# Shaping a nanobody interface for the ERCC4 domain-containing protein EP364R

A surface on which charged and hydrophobic side chains alternate poses an awkward chemical problem: a binder can hardly cover the nonpolar groups without disturbing the water around the charges beside them. The site examined here, on the ERCC4 domain-containing protein EP364R, was of this kind, centred on a short strand and its adjoining loops.

Target sequence: MTIIHYNYSETELKEILDSMVIIVDTREQKNQHVLEYLRKKKALIKFKGMKTGDYSAMIPKNEEYGISRDMYLNAAIERKNGVDELVQSIKDRSRFENELIRASRHPFTLLVEDLEGYQKILNGKYRSKYEPKALLGSLKTFEVRYGFSTVFISPNATGNYIYHHFHYMARELLKGGLV

Starting nanobody (VHH) sequence: QVQLQESGGGLVQAGGSLTLSCAVSGLTDSIQRTGWFRQAPGKEREFVAAIGWREGRTYYTDSVKGRFTISRDNAKNTVFLQMNSLKPEDTAVYYCAASDIYPASTESRLKYYRYWGQGTQVTVSS

Here is the predicted structure of the unmutated complex.
């Protein structure tokens, strides 16, 4: 029995990864800082309606390297514009939980653009009257129940986070032959 | 699946005008850019013009600036190339192409166009 693999060299990995496409949901708004980072990085972008999340990635078809069709990472990042938007999502529990159920089939990250956001949850430093312990309990329950992580970050780092999150995910998948 | 169908090619005298059309059909929701390339006998396929679907920005190769205009009918997913002041050197097969990948930079390179029409002949007689 003959087994045929692609075992990419570092040069080949770089060439394939240079072709990676960041997928941006067509409904994503107020993300000019993310798009600007991607432009400076000379990244490729595809605007596409997404069922879950705001960002994903794919490796385009590349016959030279044995990639016979577009390979979607099936991983997503959801962006919340600060703690107040996160709180409103959690208050709209049935809608938010339905989104999390859909996202739970694949790797998912909830990215909140507020560097101090976790501390603000603990101290009730948000617009809603939602009780801090109840809010934290809901968030942590959802993280465990639906298998995701929440990341609090400044808005000026969001583009960098999104790009490198998918870059290294793609790199590990290519190195592992999981493509 | 994205399909591209060119029309409007033909024979025209130098100095004349011609309008090429490209009907874009199929799974068009992700199309970011449509453009025109041309290939003269014995030469490589070269970029002519492109239009972005989200922002409407247009791009032209230097040899056609001021003579050619690319436009899009938003309602019909049809892209047009109005070619004026035609010269014999404009003689080529003109290909409509589309990309579902948006280069974050302003590159008009052939490698980003993944969908192609069959081509339409434009012949400019002297």

All structures and outcomes were computed, with each verdict resting on a predicted interface and none on an assay. Each mutant was compared with the parent sequence, meaning the best design at that point. Residues were numbered sequentially along each chain, without an antibody numbering scheme, and CDR1, CDR2 and CDR3 denote the nanobody's three variable loops.

## D100E

In comparison to the parent sequence, the binder carrying D100E showed a loss of predicted affinity. The replacement kept the negative charge at this CDR3 position and lengthened the side chain by one methylene group. Neither the starting design nor the mutant could be placed reliably on the target, so no contact explained the difference. D100 was retained.

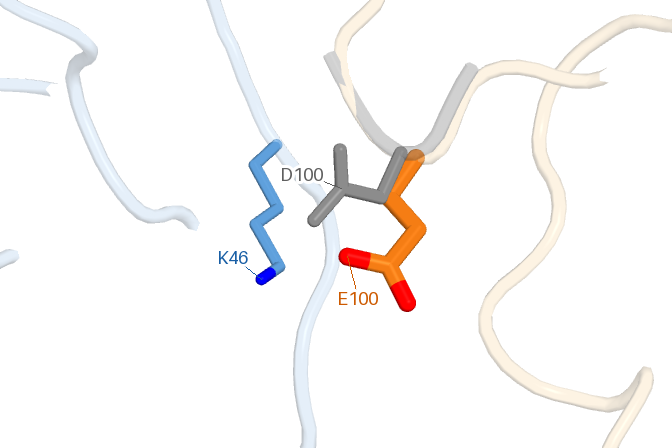
The D100E replacement near target K46, with the old side chain in gray, the new one in orange and the target residue in blue. Dashes in these pictures mark polar contacts in a single prediction; only those that persist from model to model count as bonds in the text.

## D29S

Of the two, the parent sequence and the D29S mutant, the better predicted binder was the parent. Serine substituted a small neutral hydroxyl for a carboxylate in CDR1. The charge may have been useful, but with both binding modes uncertain, no partner could be assigned to it. D29 stayed.

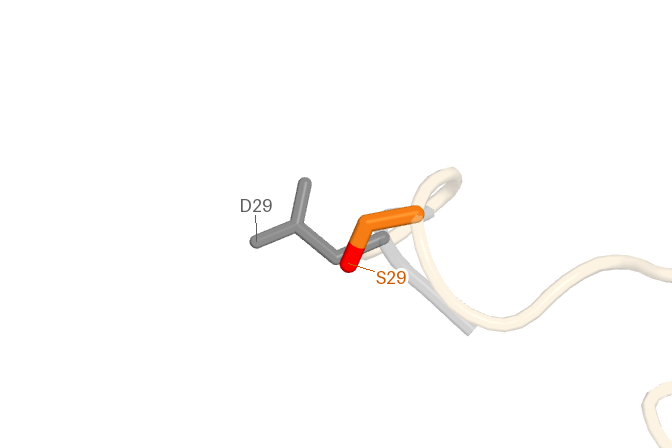
The D29S replacement, with no target residue near enough to be drawn.

## R54Y

R54Y appeared beneficial to predicted binding. With arginine at this CDR2 position, the nanobody had lacked a defined placement. With tyrosine it acquired one, in which Y54 rested against target T26 and F47. An aromatic ring plausibly suited the threonine methyl group and the phenylalanine ring, and removing a positive charge may also have eased the approach to a lysine-rich surface. The mutant became the parent sequence.

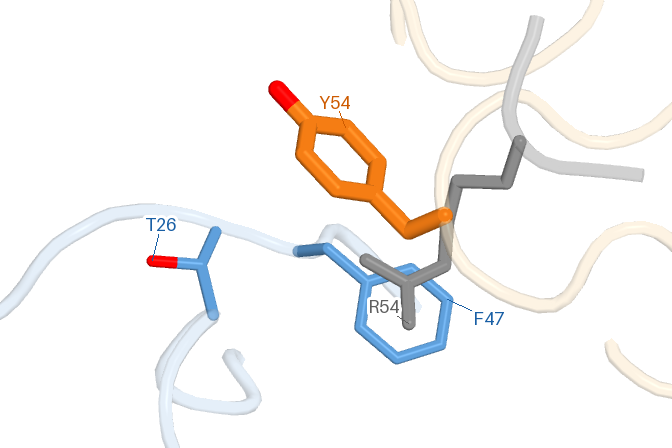
The R54Y replacement beside target T26 and F47.

## E55I

Relative to the parent sequence, the binder carrying E55I showed a large loss of modelled affinity. E55 in CDR2 had lain against target F47, whereas the isoleucine mutant had no dependable position on the target. Proximity to an aromatic ring was thus no guarantee that a hydrophobic residue would help. The lost charge or the branched shape could have been responsible, and E55 was kept.

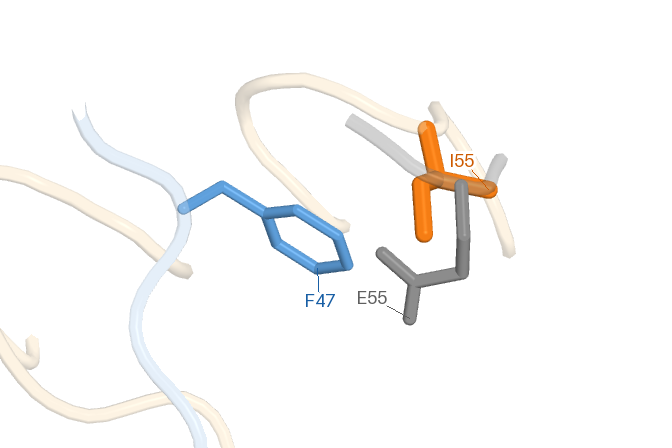
The E55I replacement beside target F47.

## S30P+Y54N

Between the parent sequence and the S30P+Y54N mutant, the better predicted binder was the mutant. S30 in CDR1 had made no consistent contact, but P30 packed against target T26 and F47, the patch previously covered by Y54. N54 had no steady partner.

The nanobody also shifted on the target. Binder D29 gained salt bridges to target K46 and K48, and binder D100 gained one to K46. In exchange, binder Q32 lost its packing against K46 and its hydrogen bond to the F47 backbone, and binder E55 left F47. The new charge pairs and proline contact probably outweighed these losses, although this comparison could not divide the credit between the replacements. Both were carried forward.

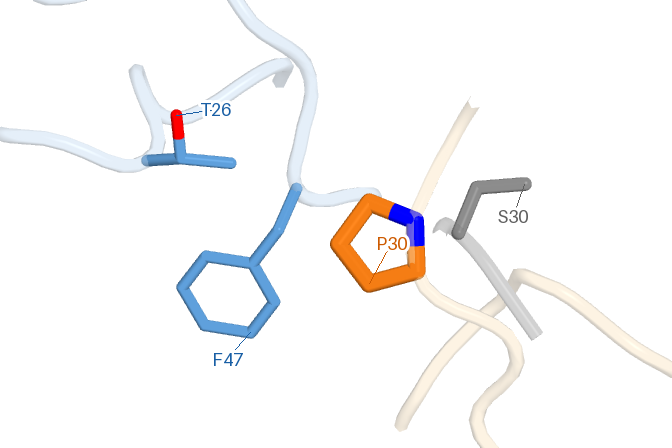
The S30P replacement with target T26 and F47, the old binder superimposed on the new pose.

## W53V+N54Y

W53V+N54Y appeared strongly detrimental to predicted binding. Neither W53 nor N54 in CDR2 had touched the target consistently, yet the mutant could no longer be placed with confidence. Direct contacts did not explain this. The tryptophan may have supported the loop's shape, but its role was not tested separately. The parent sequence stood.

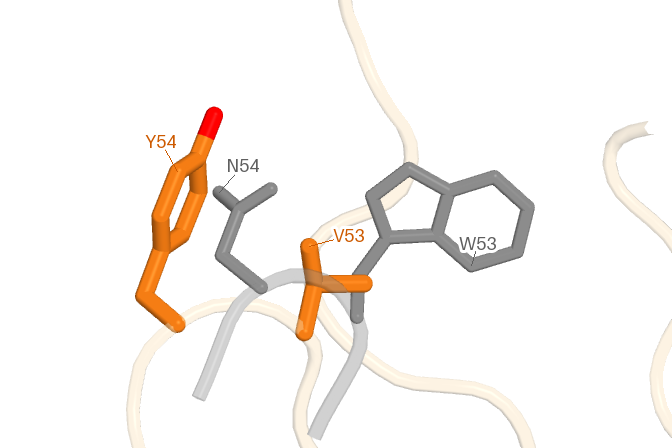
W53V+N54Y, with the mutant overlaid on the earlier design's pose and no target residue close enough to draw.

## Q32N+A104S+L110K+K111R

Compared with the parent sequence, the binder carrying Q32N+A104S+L110K+K111R showed a gain in computed affinity. Q32 in CDR1 had only grazed target F47, and the shorter asparagine made no lasting contact. The three CDR3 positions had no regular partner before or after. Elsewhere, binder D29 gained packing against target K48, while binder Y102 lost its packing against target I45. These modest changes suggested an indirect benefit that could not be traced to any one replacement. All four entered the parent sequence.

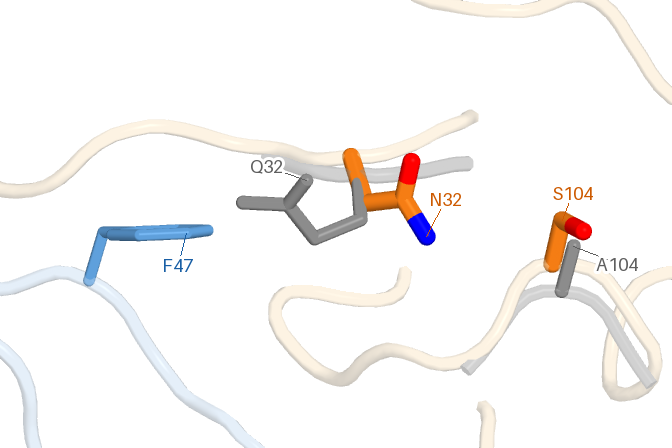
The Q32N and A104S replacements, shown with target F47.

## D100W+R114F

Of the parent sequence and the D100W+R114F mutant, the parent was by far the better predicted binder. In CDR3, D100 had packed against target K46 and formed a salt bridge with it, while R114 had paired with target D70 despite lying near the like charge of K46. Aromatic side chains could form neither salt bridge, and no reliable complex emerged. Losing these pairs probably cost more than any relief of repulsion returned, and the mutant was set aside.

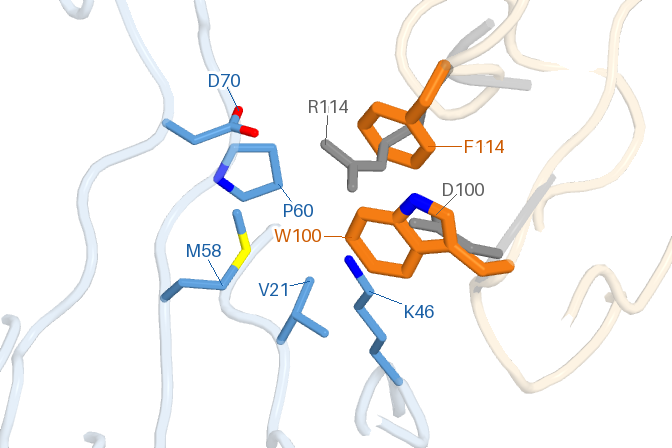
D100W+R114F among target V21, K46, M58, P60 and D70.

## N54Y

N54Y alone appeared detrimental to modelled binding. Neither residue held a steady contact with the target, so the contacts offered no direct explanation. Tyrosine had earlier improved on arginine while lying against target T26 and F47, but binder P30 now occupied that patch. The value of tyrosine therefore seemed to depend on the pose and on the residue it replaced. N54 remained.

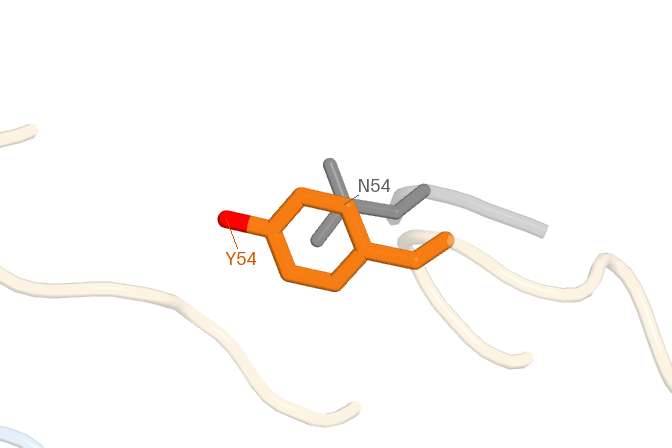
The N54Y replacement, with no target residue within drawing distance.

## P30N+D100Y

Against the parent sequence, the binder carrying P30N+D100Y showed a large loss of predicted affinity. P30 had covered target T26 and F47, and D100 had paired with target K46, whereas the mutant had no well-defined binding mode. Exchanging a nonpolar ring for an amide and a carboxylate for a bulky phenol may have weakened the CDR1 and CDR3 contacts together. Neither replacement was kept.

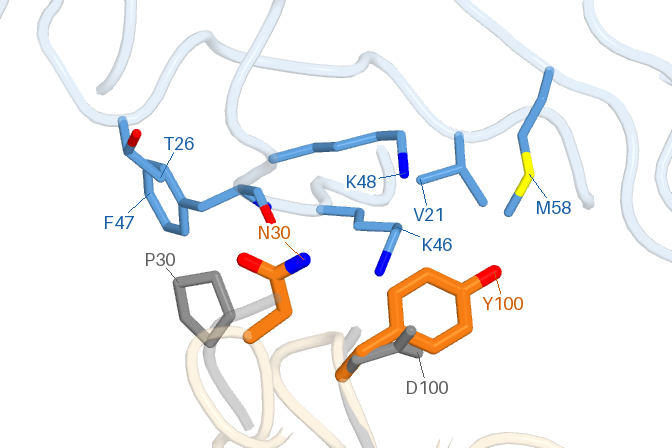
P30N+D100Y with target V21, T26, K46, F47, K48 and M58, the mutant overlaid on the earlier design's pose.

## D100E in the updated parent sequence

When the D100E mutant was set against the updated parent sequence, the parent was much the better predicted binder. Aspartate had both packed against target K46 and paired with its charge. Glutamate preserved the carboxylate, yet the nanobody lost its defined placement. This isolated replacement indicated that charge alone was insufficient, probably because the salt bridge or the surrounding loop required the shorter side chain. D100 was again retained.

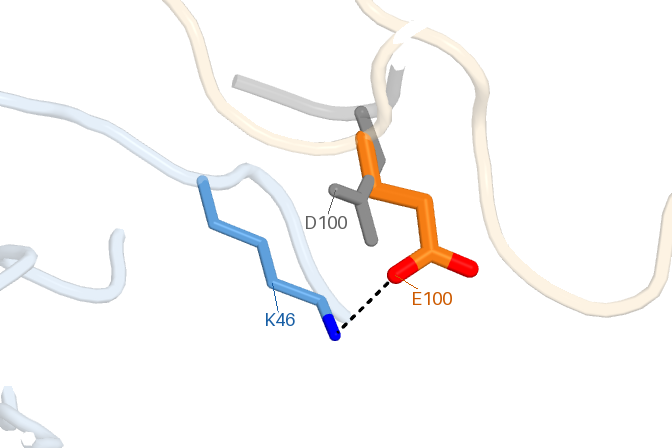
The D100E replacement next to target K46.

## N54Y+D100E

N54Y+D100E appeared highly detrimental to computed binding. N54 had lacked a stable partner, D100 had engaged target K46, and the double mutant could not be positioned with any certainty. Each replacement had been unfavorable alone in this background, and tyrosine in CDR2 evidently did not compensate for the longer acid in CDR3. The parent sequence was unchanged.

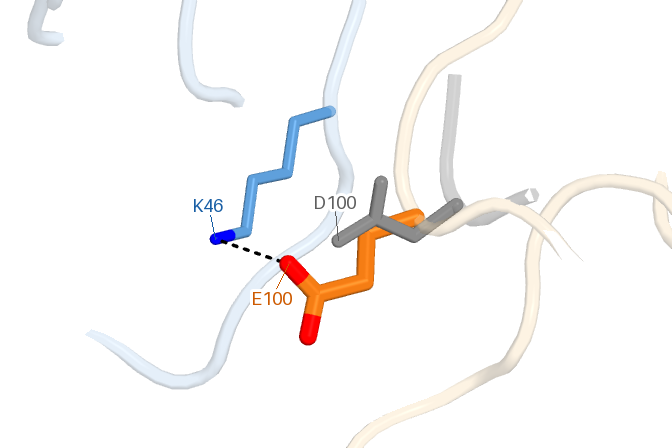
The D100E replacement of N54Y+D100E, with target K46.

## S108D

In comparison to the parent sequence, the binder carrying S108D showed essentially no change in predicted affinity. Neither serine nor aspartate at this CDR3 position made persistent contact with the target. An added negative charge seemed to offer little without a partner, even against a site bearing several lysines. S108 was left in place.

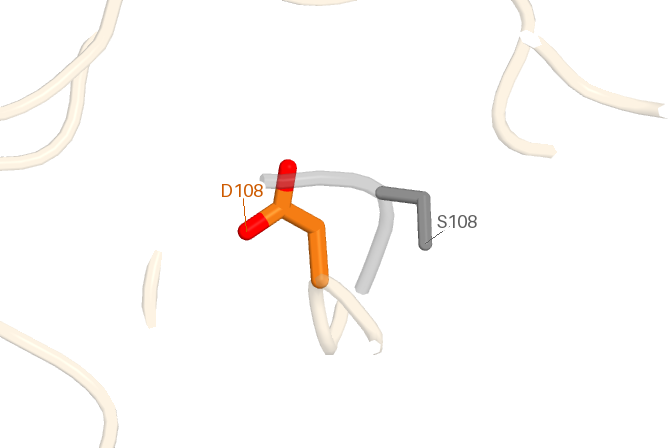
The S108D replacement, with no target residue close enough to appear.

## D29Y+P103L+Y112V+R114E

Of the two, the parent sequence and the D29Y+P103L+Y112V+R114E mutant, the better modelled binder was the parent, by a wide margin. Binder D29 had bridged target K46 and K48, and binder R114 had paired with target D70. Binder Y112 had packed against target L44, while P103 had brushed target A43 and L44.

The mutant yielded no trustworthy pose. It removed an acid from the lysines, reversed the charge facing D70 and reshaped two CDR3 side chains beside L44. Any of these changes could have contributed, and none was adopted.

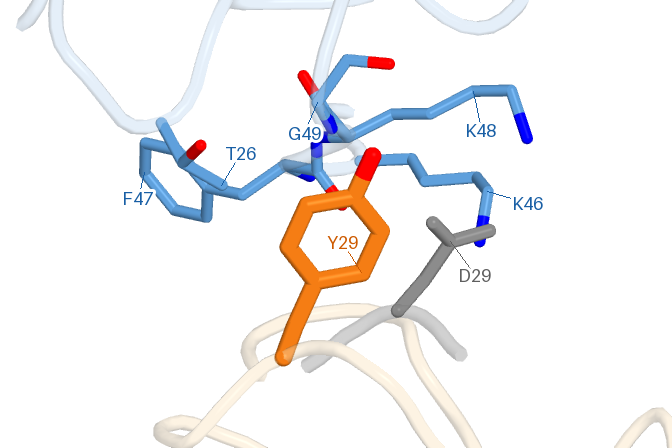
The D29Y replacement with target T26, K46, F47, K48 and G49, the mutant superimposed on the earlier design's pose.

## E55I+D100E

E55I+D100E appeared severely detrimental to predicted binding. In the parent sequence, E55 no longer had a steady contact, whereas D100 paired with target K46. The mutant's placement was unresolved. Since D100E alone had caused a large loss, any further effect of E55I could not be distinguished. Both replacements were discarded.

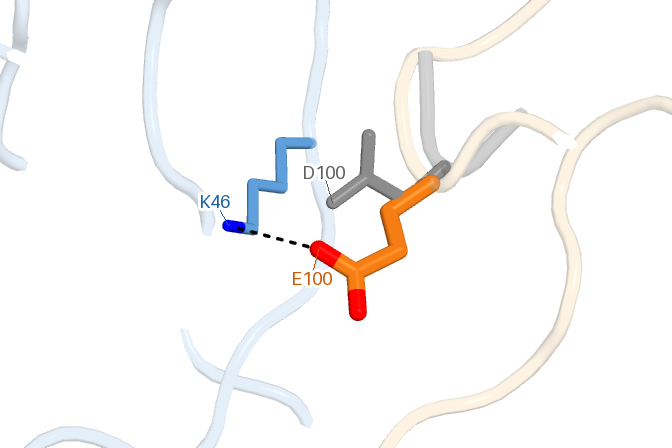
The D100E replacement of E55I+D100E, with target K46.

## P103A

Relative to the parent sequence, the binder carrying P103A showed a gain in predicted affinity. Alanine, like proline, made only glancing contact with target A43 and L44, but the neighbouring binder residue Y102 regained its packing against target I45. Releasing the backbone constraint of proline may have let CDR3 settle more closely along the target strand. P103A was carried forward.

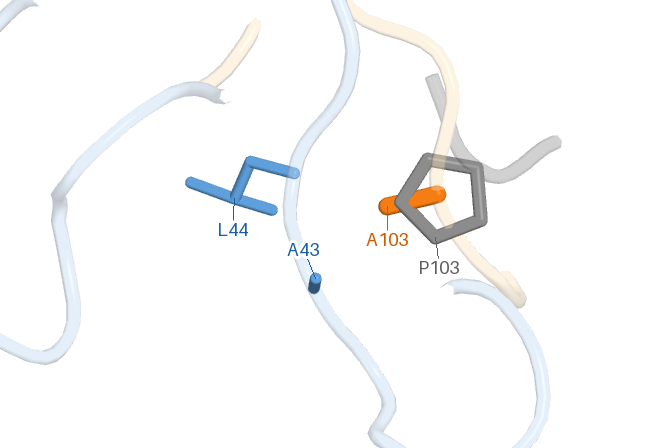
The P103A replacement beside target A43 and L44.

## Y102W+S105T

Between the parent sequence and the Y102W+S105T mutant, the better predicted binder was the mutant. W102 in CDR3 kept the interactions of tyrosine, namely a main-chain hydrogen bond to the backbone of target I45 and packing against I45 and F47. Position 105 had no consistent contact as either serine or threonine. The larger indole may have covered the hydrophobic patch more fully, although an indirect contribution from T105 could not be excluded. Both were retained.

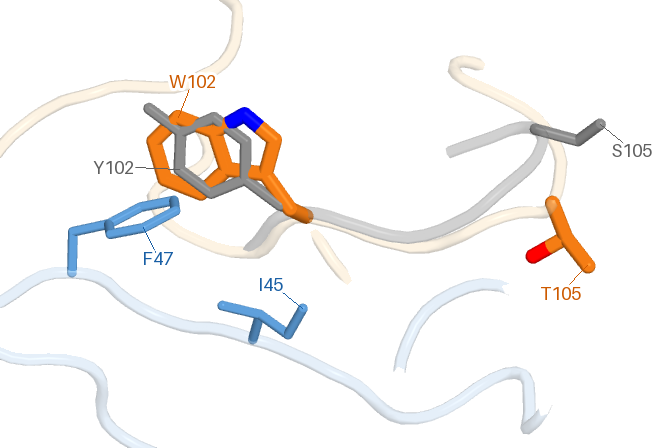
Y102W+S105T, shown with target I45 and F47.

## The resulting design and the preferences of the site

The Y102W+S105T mutant was the best design overall. It differed from the start by S30P+Q32N+R54N+Y102W+P103A+A104S+S105T+L110K+K111R and was predicted to bind far better, through a confidently modelled interface.

Final sequence: QVQLQESGGGLVQAGGSLTLSCAVSGLTDPINRTGWFRQAPGKEREFVAAIGWNEGRTYYTDSVKGRFTISRDNAKNTVFLQMNSLKPEDTAVYYCAASDIWASTTESRKRYYRYWGQGTQVTVSS

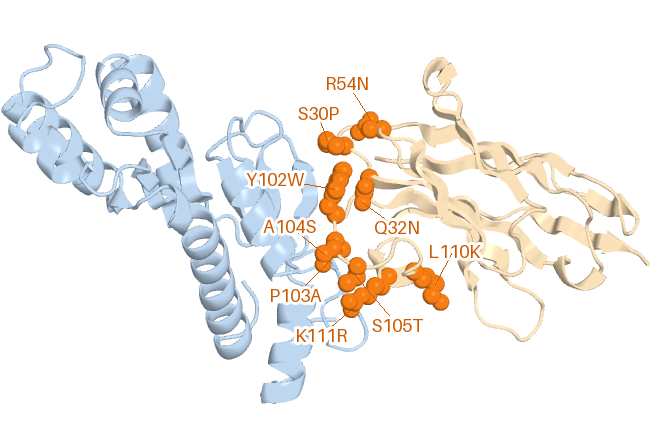
The whole final complex, with the target in pale blue, the binder in pale orange and the side chains that differ from the start as orange spheres.

The predictions favored a binder that met both the charged and the nonpolar groups of the site. Binder D29 paired with target K46 and K48, D100 with target K46, and R114 with target D70. The evidence was clearest for aspartate at position 100, where even glutamate was disfavored, whereas R114 was replaced only alongside other residues.

For the nonpolar surface, the favored design placed a compact proline at position 30 against target T26 and F47, and a large aromatic residue at 102 against target I45 and F47, with a backbone hydrogen bond to I45. Binder I101, which was never varied, covered target V21 and L44, and binder Y112 also lay against L44. At the margins, alanine was preferred to proline at 103, and asparagine to tyrosine at 54 once P30 was present.

The predictions argued against lengthening D100, removing the acid at 29, introducing isoleucine at 55, or making combined replacements that traded salt bridges for aromatic bulk. They favored charge where it met an opposite charge, and rings where they met the target's nonpolar patches.